The target was a type II toxin-antitoxin system VapC family toxin from Alphaproteobacteria.

Target sequence: MIVVDTSVWIDFIRAGGRASIEPFAELSEQLLLHDFVVGELALGNFRDRRSAFRKLAGVFPAPTASTRIVRELIETQRLHSTGIGYVDVHLLASTLLVEGGRLWTRDKRLGVVAGRLGIRAEIE

Starting nanobody (VHH) binder, with both chains numbered sequentially: QVQLQESGGGLVQAGGSLRLSCAASGSDLNVLRDTWYRQAPGKQREWVATMILGIGTKYASSVEGRFTLSRDNAKNTVYLQMNSLKPEDTAVYYCNLLERGGNYWGQGTQVTVSS

This is the structural model for those sequences.
Amino acid sequence: MIVVDTSVWIDFIRAGGRASIEPFAELSEQLLLHDFVVGELALGNFRDRRSAFRKLAGVFPAPTASTRIVRELIETQRLHSTGIGYVDVHLLASTLLVEGGRLWTRDKRLGVVAGRLGIRAEIE
Amino acid sequence: QVQLQESGGGLVQAGGSLRLSCAASGSDLNVLRDTWYRQAPGKQREWVATMILGIGTKYASSVEGRFTLSRDNAKNTVYLQMNSLKPEDTAVYYCNLLERGGNYWGQGTQVTVSS
Repeated sequence: MIVVDTSVWIDFIRAGGRASIEPFAELSEQLLLHDFVVGELALGNFRDRRSAFRKLAGVFPAPTASTRIVRELIETQRLHSTGIGYVDVHLLASTLLVEGGRLWTRDKRLGVVAGRLGIRAEIE
Repeated sequence: QVQLQESGGGLVQAGGSLRLSCAASGSDLNVLRDTWYRQAPGKQREWVATMILGIGTKYASSVEGRFTLSRDNAKNTVYLQMNSLKPEDTAVYYCNLLERGGNYWGQGTQVTVSS
């Protein structure tokens, strides 16, 4: 199962679902949508917002980790100095909660952290 | 390189208890996740329980309330306390450990619950 970061969703939406969608189509049943990613996307300015969010509603949800787990992850993995945001850490924690979970991101810093934790999806 | 060794399996009557152990070998372990799976003959491997960072636990609905995870960090060992065992719990139990980018599996331990 693959937790998808906001950076990937933005690239997909802005490309109009064209040339960069092939991994999405091949992986569609493995994708998980985090509630905080939905929140970040909702702050974005998209053409045809209703259609975009209707498609997102069809994606299986990722679990949301407790703040206790998120804070423990920050401390034990020393994430406070990595330049990633709080939503990013929630995605990492949610990915750990998913059996066989991997995190798909195009954000460089989050990608490095996910790689260090051994949960980075090998998708460009 | 981390090696995992499960122990504590065996034959037990229905209603009985067993405690499984999964000991990790290695130095300077940074354990992210401990997971137990089980596999009965002719069936797919089934997720049983997960512990995140030694503090967050989740259980399969079939075992919740009967099984309890715990960890001894000094021994790098995770435990699965199995109470009120049923014949349906008969399986080979495998531990899995996610540590600093590595994903490691034990060889499994047999649990047999007789009626």

All structures and binding effects described here were computed, not measured.

## Design 1: R33K

In the binder's CDR1 loop, Arg33 hydrogen-bonded to the backbone of target Leu96. R33K was predicted to boost binding and was carried forward in the parent sequence. Lys33 bonded to the backbones of both target Leu96 and Val98, suggesting that its compact charged tip fitted well between their carbonyls.

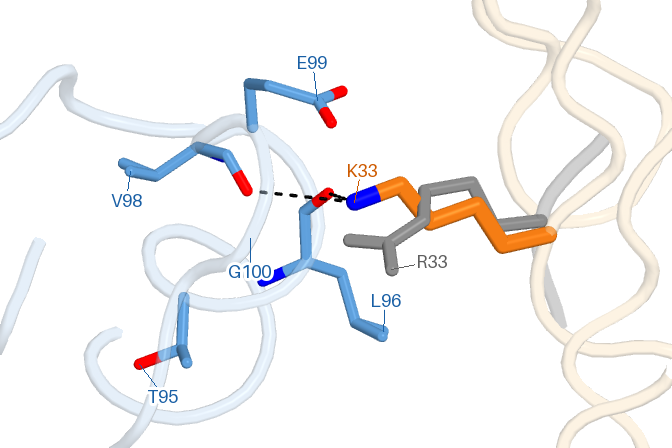
R33K near target Leu96 and Val98, with the old side chain gray, the new one orange and target residues blue. The close-ups each come from a single predicted structure, whose polar contacts are dashed; the description keeps to bonds found in a majority of the models.

## Design 2: I52F

I52F enlarged a CDR2 residue that rested against target Leu96 and Leu97. The change was predicted to destabilize the complex severely and was dropped. The binder could not be placed reliably, perhaps because the ring needed too much room.

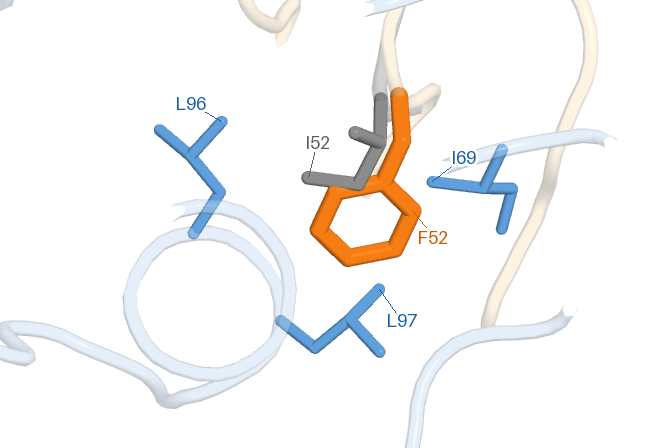
I52F beside target Ile69, Leu96 and Leu97.

## Design 3: L32P

L32P replaced a CDR1 leucine lying against target Gln77 and Leu117. Predicted binding diminished sharply, so leucine stayed. No dependable binding geometry emerged; proline may have both removed useful packing and distorted the loop.

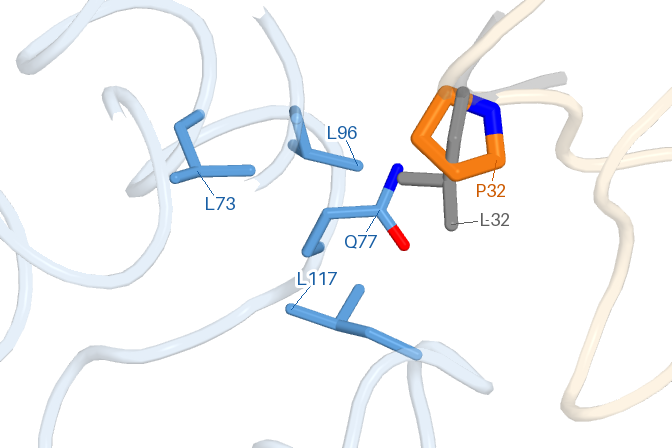
L32P near target Gln77, Leu96 and Leu117.

## Design 4: L98S

Binder Leu98, in CDR3, only grazed target Leu96, Leu117, Gly118 and Ile119. L98S was predicted to diminish binding and was discarded. Serine made no persistent contact, and binder Lys33 lost its bond to target Val98, although binder Leu32 and Ile52 gained packing. The leucine may have supported the interface indirectly.

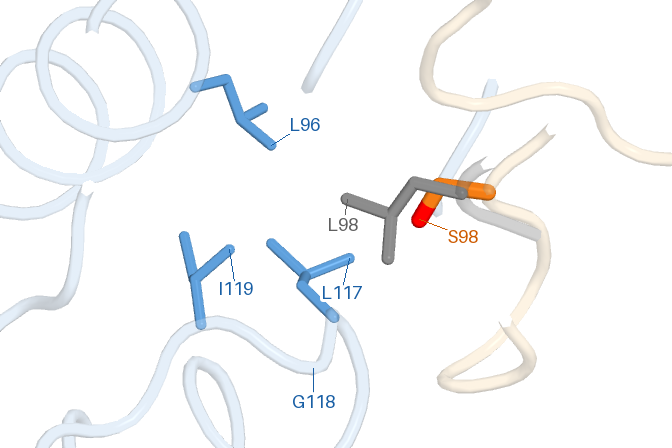
L98S near target Leu96, Leu117, Gly118 and Ile119.

## Design 5: L53G/G56A

In CDR2, Leu53 lay against target Glu72 and Leu73, while Gly56 brushed target Ile69. L53G/G56A was predicted to destabilize the complex greatly, and neither change was kept. The binder's placement became uncertain. Losing leucine's grip on the target helix was a plausible cause, though the changes were not separated.

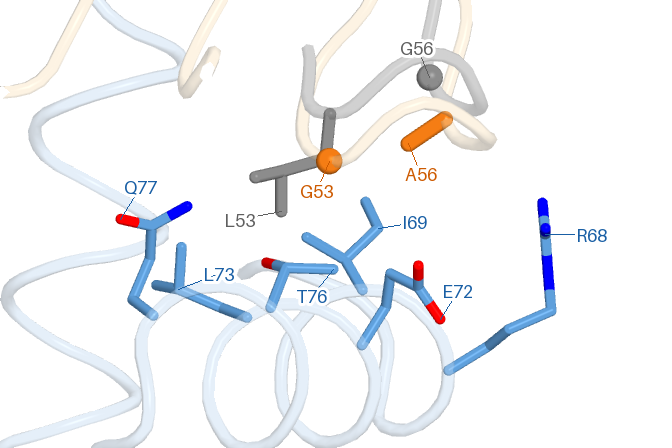
L53G/G56A beside target Ile69, Glu72 and Leu73.

## Design 6: I52V/R100G

I52V/R100G trimmed binder Ile52, which met target Leu96 and Leu97, and removed the side chain of CDR3 Arg100, which skimmed target Arg116. The pair was predicted to stabilize the complex and entered the parent sequence.

Both positions kept their partners. Binder Leu32 gained contact with target Leu96, and binder Lys58 with target Leu97, while binder Gly101 lost a backbone hydrogen bond to target Arg116. Smaller residues may have let their neighbors settle closer.

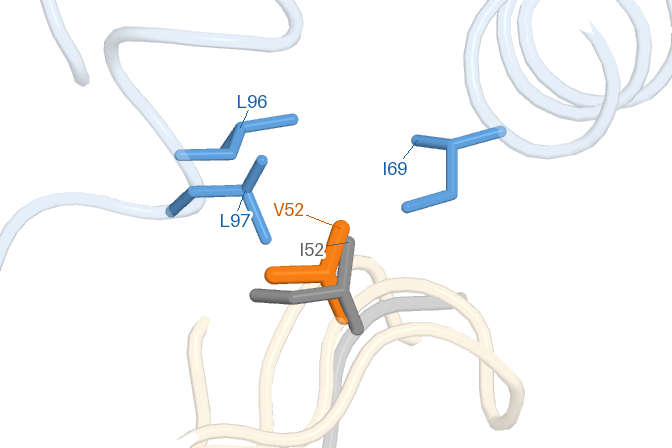
I52V beside target Ile69, Leu96 and Leu97.

## Design 7: V52I

V52I restored isoleucine where binder Val52 touched target Leu96 and Leu97, leaving binder Gly100 in place. This reversal was predicted to diminish binding, so valine remained. Isoleucine met the same residues, leaving the difference unexplained by contacts, but the comparison isolated a contribution from valine.

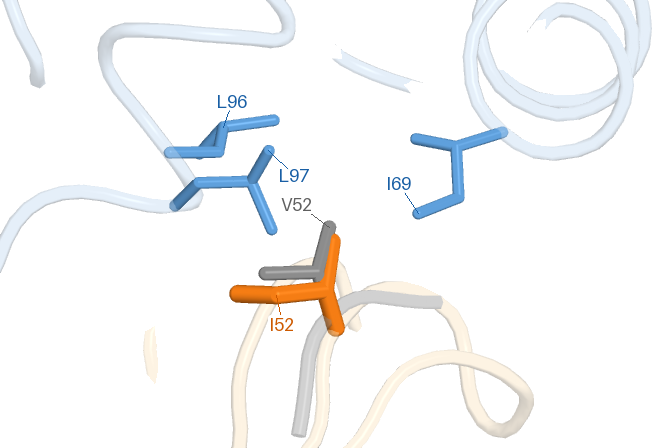
V52I beside target Ile69, Leu96 and Leu97.

## Design 8: K58L/G101S/G102N

CDR2 Lys58 leaned on target Leu97. In CDR3, Gly101 grazed target Arg116, Leu117 and Gly118, and Gly102 had no lasting partner. K58L/G101S/G102N was predicted to destabilize the complex and was set aside. The new residues largely reproduced the old contacts, but binder Leu32 lost touch with target Leu96. No single change could be blamed.

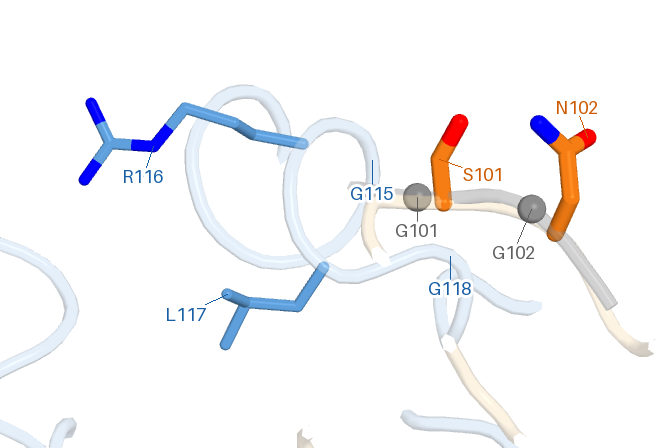
G101S/G102N near target Gly115, Arg116, Leu117 and Gly118.

## Design 9: L32N/V52I

Binder Leu32 contacted target Gln77, Leu96 and Leu117, and binder Val52 met target Leu96 and Leu97. With L32N/V52I, predicted binding diminished steeply, and the parent sequence stood. The complex had no trustworthy arrangement. Since V52I alone had cost less, polar asparagine probably added to the damage by replacing a hydrophobic contact.

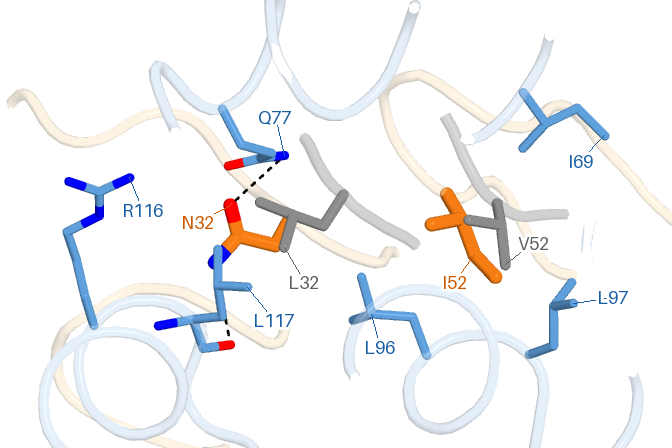
L32N/V52I near target Gln77, Leu96, Leu97 and Leu117.

## Design 10: L53P

L53P altered the binder leucine that covered target Glu72 and Leu73. It was predicted to destabilize the complex markedly and was rejected. The binder found no well-defined position. Like glycine earlier, proline presumably lacked leucine's reach, and it may also have strained CDR2.

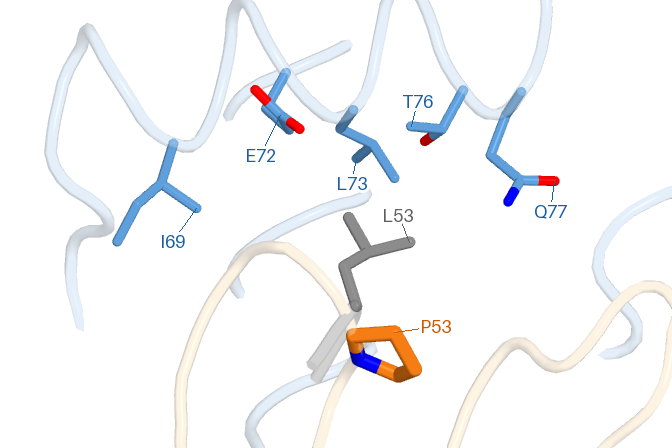
L53P beside target Glu72 and Leu73.

## Design 11: L32I/L53G/L98I

L32I/L53G/L98I changed three binder leucines: Leu32 against target Gln77, Leu96 and Leu117; Leu53 against target Glu72 and Leu73; and Leu98 loosely beside target Leu96 and Leu117 through Ile119. The combination was predicted to diminish binding greatly and was dropped.

Binder Ile32 missed target Leu117, and binder Gly53 merely brushed target Glu72. The binder also lost its hydrogen bond to target Val98 and its Lys58 contact with target Leu97. These scattered losses probably added up.

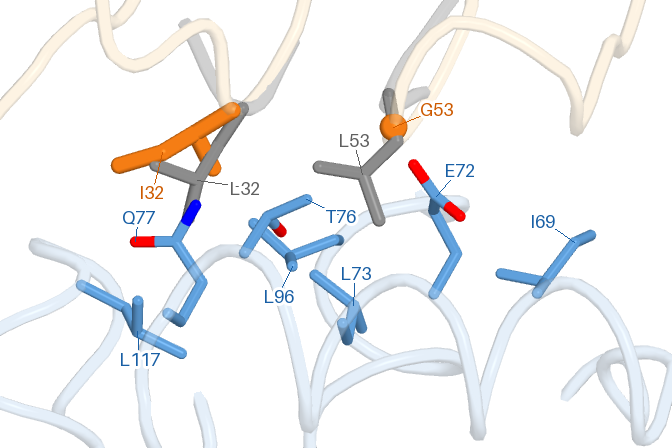
L32I/L53G near target Glu72, Leu73, Gln77, Leu96 and Leu117.

## Design 12: L32Y

L32Y put an aromatic ring where binder Leu32 met target Gln77, Leu96 and Leu117. Binding was predicted to stay essentially unchanged, and the parent sequence kept leucine. Tyrosine preserved those contacts and hydrogen-bonded to the backbone of target Leu117. Binder Asn30 and Gly101 also gained bonds to the backbones of target Thr76 and Arg116, respectively. Such bonds may only have repaid the cost of displacing water.

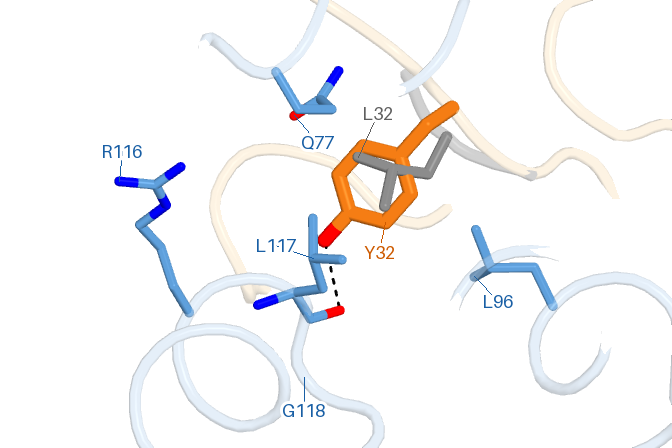
L32Y beside target Gln77, Leu96 and Leu117.

## Design 13: N30H/T50Y/V52M

Binder Asn30 hydrogen-bonded to target Gln77, binder Thr50 skimmed target Leu96, and binder Val52 met target Leu96 and Leu97. N30H/T50Y/V52M was predicted to destabilize the complex severely and went no further. New contacts could not be assigned reliably, but three larger side chains may have crowded the interface.

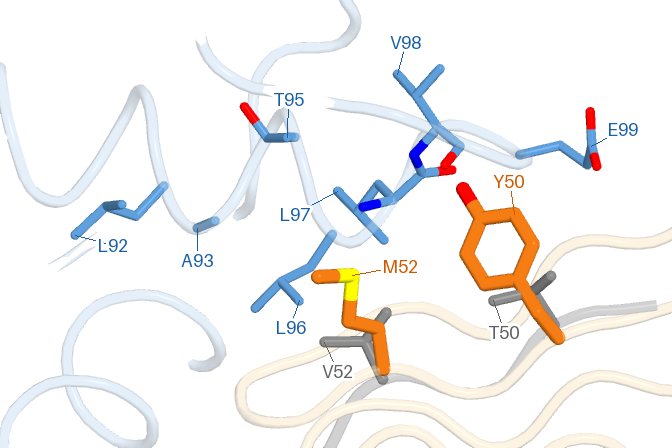
T50Y/V52M laid onto the parent sequence's pose, near target Leu96 and Leu97.

## Design 14: K33E

K33E reversed the charge of binder Lys33, which rested on target Leu96 and bonded to its backbone and that of target Val98. Predicted binding diminished drastically, so lysine stayed. No convincing docked arrangement remained, probably because glutamate's carboxylate cannot donate hydrogen bonds to carbonyl oxygens.

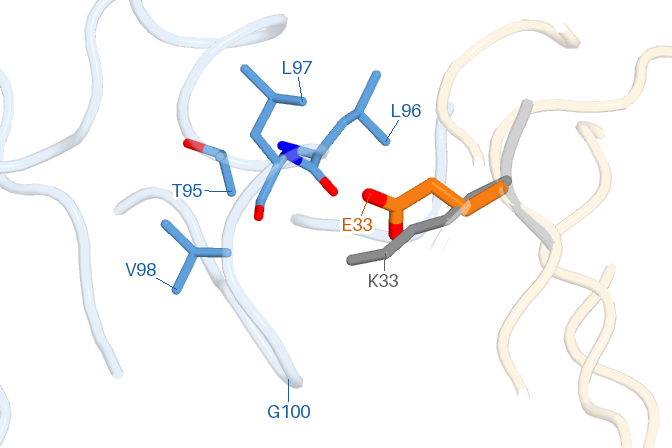
K33E laid onto the parent sequence's pose, near target Leu96 and Val98.

## Design 15: L32F/K58R/G101N

Binder Leu32 met target Gln77, Leu96 and Leu117, binder Lys58 met target Leu97, and binder Gly101 grazed target Arg116 through Gly118. L32F/K58R/G101N was predicted to diminish binding and was not adopted. Arginine added a hydrogen bond to the backbone of target Leu97, but phenylalanine missed target Leu96 and asparagine had no stable partner. The losses may have outweighed the extra bond.

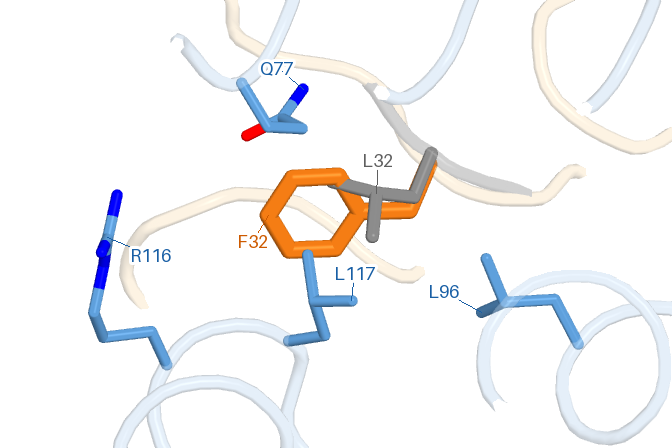
L32F near target Gln77, Leu96 and Leu117.

## Design 16: G56L/K58S/G101S

Binder Gly56 brushed target Ile69 and Leu97, binder Lys58 leaned on target Leu97, and binder Gly101 skimmed target Arg116 through Gly118. G56L/K58S/G101S was predicted to destabilize the complex greatly and was discarded. Leucine engaged target Ile69, but neither serine held a contact, and binder Leu32 and Lys33 lost packing against target Leu96. The new contact apparently could not compensate.

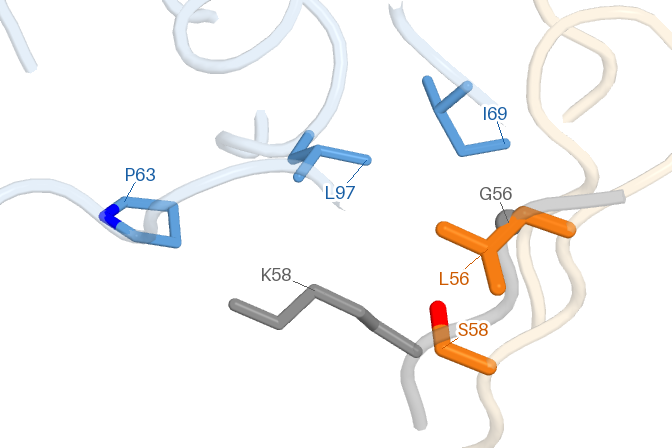
G56L/K58S near target Pro63, Ile69 and Leu97.

## Design 17: G56K/K58L/G101P

G56K/K58L/G101P changed the same binder residues: Gly56 near target Ile69 and Leu97, Lys58 against target Leu97, and Gly101 near target Arg116 through Gly118. The set was predicted to boost binding and became the parent sequence.

Lysine lay against target Ile69 and Leu97, leucine maintained the Leu97 contact, and proline lightly touched target Gly115 through Gly118. Binder Leu32 lost contact with target Leu96, so that contact appeared dispensable. Lysine's long hydrocarbon stem may have covered the hydrophobic patch while proline stiffened CDR3, but no change was tested alone.

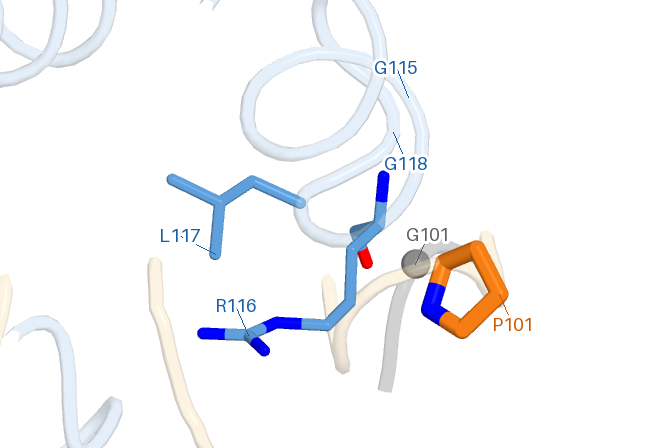
G101P near target Gly115, Arg116, Leu117 and Gly118.

## What the predictions favored

Design 17 was the best overall. It carried R33K/I52V/G56K/K58L/R100G/G101P and was predicted to boost binding greatly over the starting nanobody.

Final sequence: QVQLQESGGGLVQAGGSLRLSCAASGSDLNVLKDTWYRQAPGKQREWVATMVLGIKTLYASSVEGRFTLSRDNAKNTVYLQMNSLKPEDTAVYYCNLLEGPGNYWGQGTQVTVSS

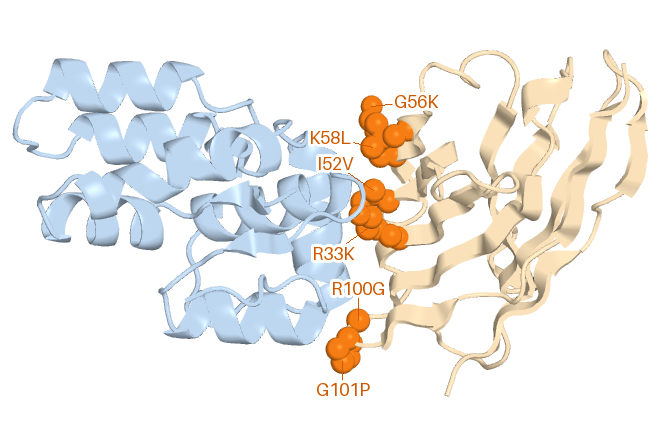
The final complex, with the target pale blue, the binder pale orange and side chains that differ from the start as orange spheres.

The predictions favored a binder that covered target Leu96, Leu97 and the helix spanning Arg68 to Gln77. The preferred binder residues were lysine at 33 to donate hydrogen bonds to the target backbone, compact valine at 52, leucine at 53 to reach the helix, and leucine or tyrosine at 32. Leucine was preferred to serine at 98, and binder Lys56, Leu58 and Pro101 were favored as a set.

The final interface also used binder Asn30 at target Gln77, binder Ile55 at target Arg68, Ile69 and Glu72, and framework Tyr37 and Trp47 at target Glu99, although none was varied alone. The predictions argued against proline at binder position 32 or 53, negative charge at 33 and extra bulk at 52. Less certainly, because they appeared only in combinations, asparagine at 32, glycine at 53 and serine at 58 were also residues to avoid.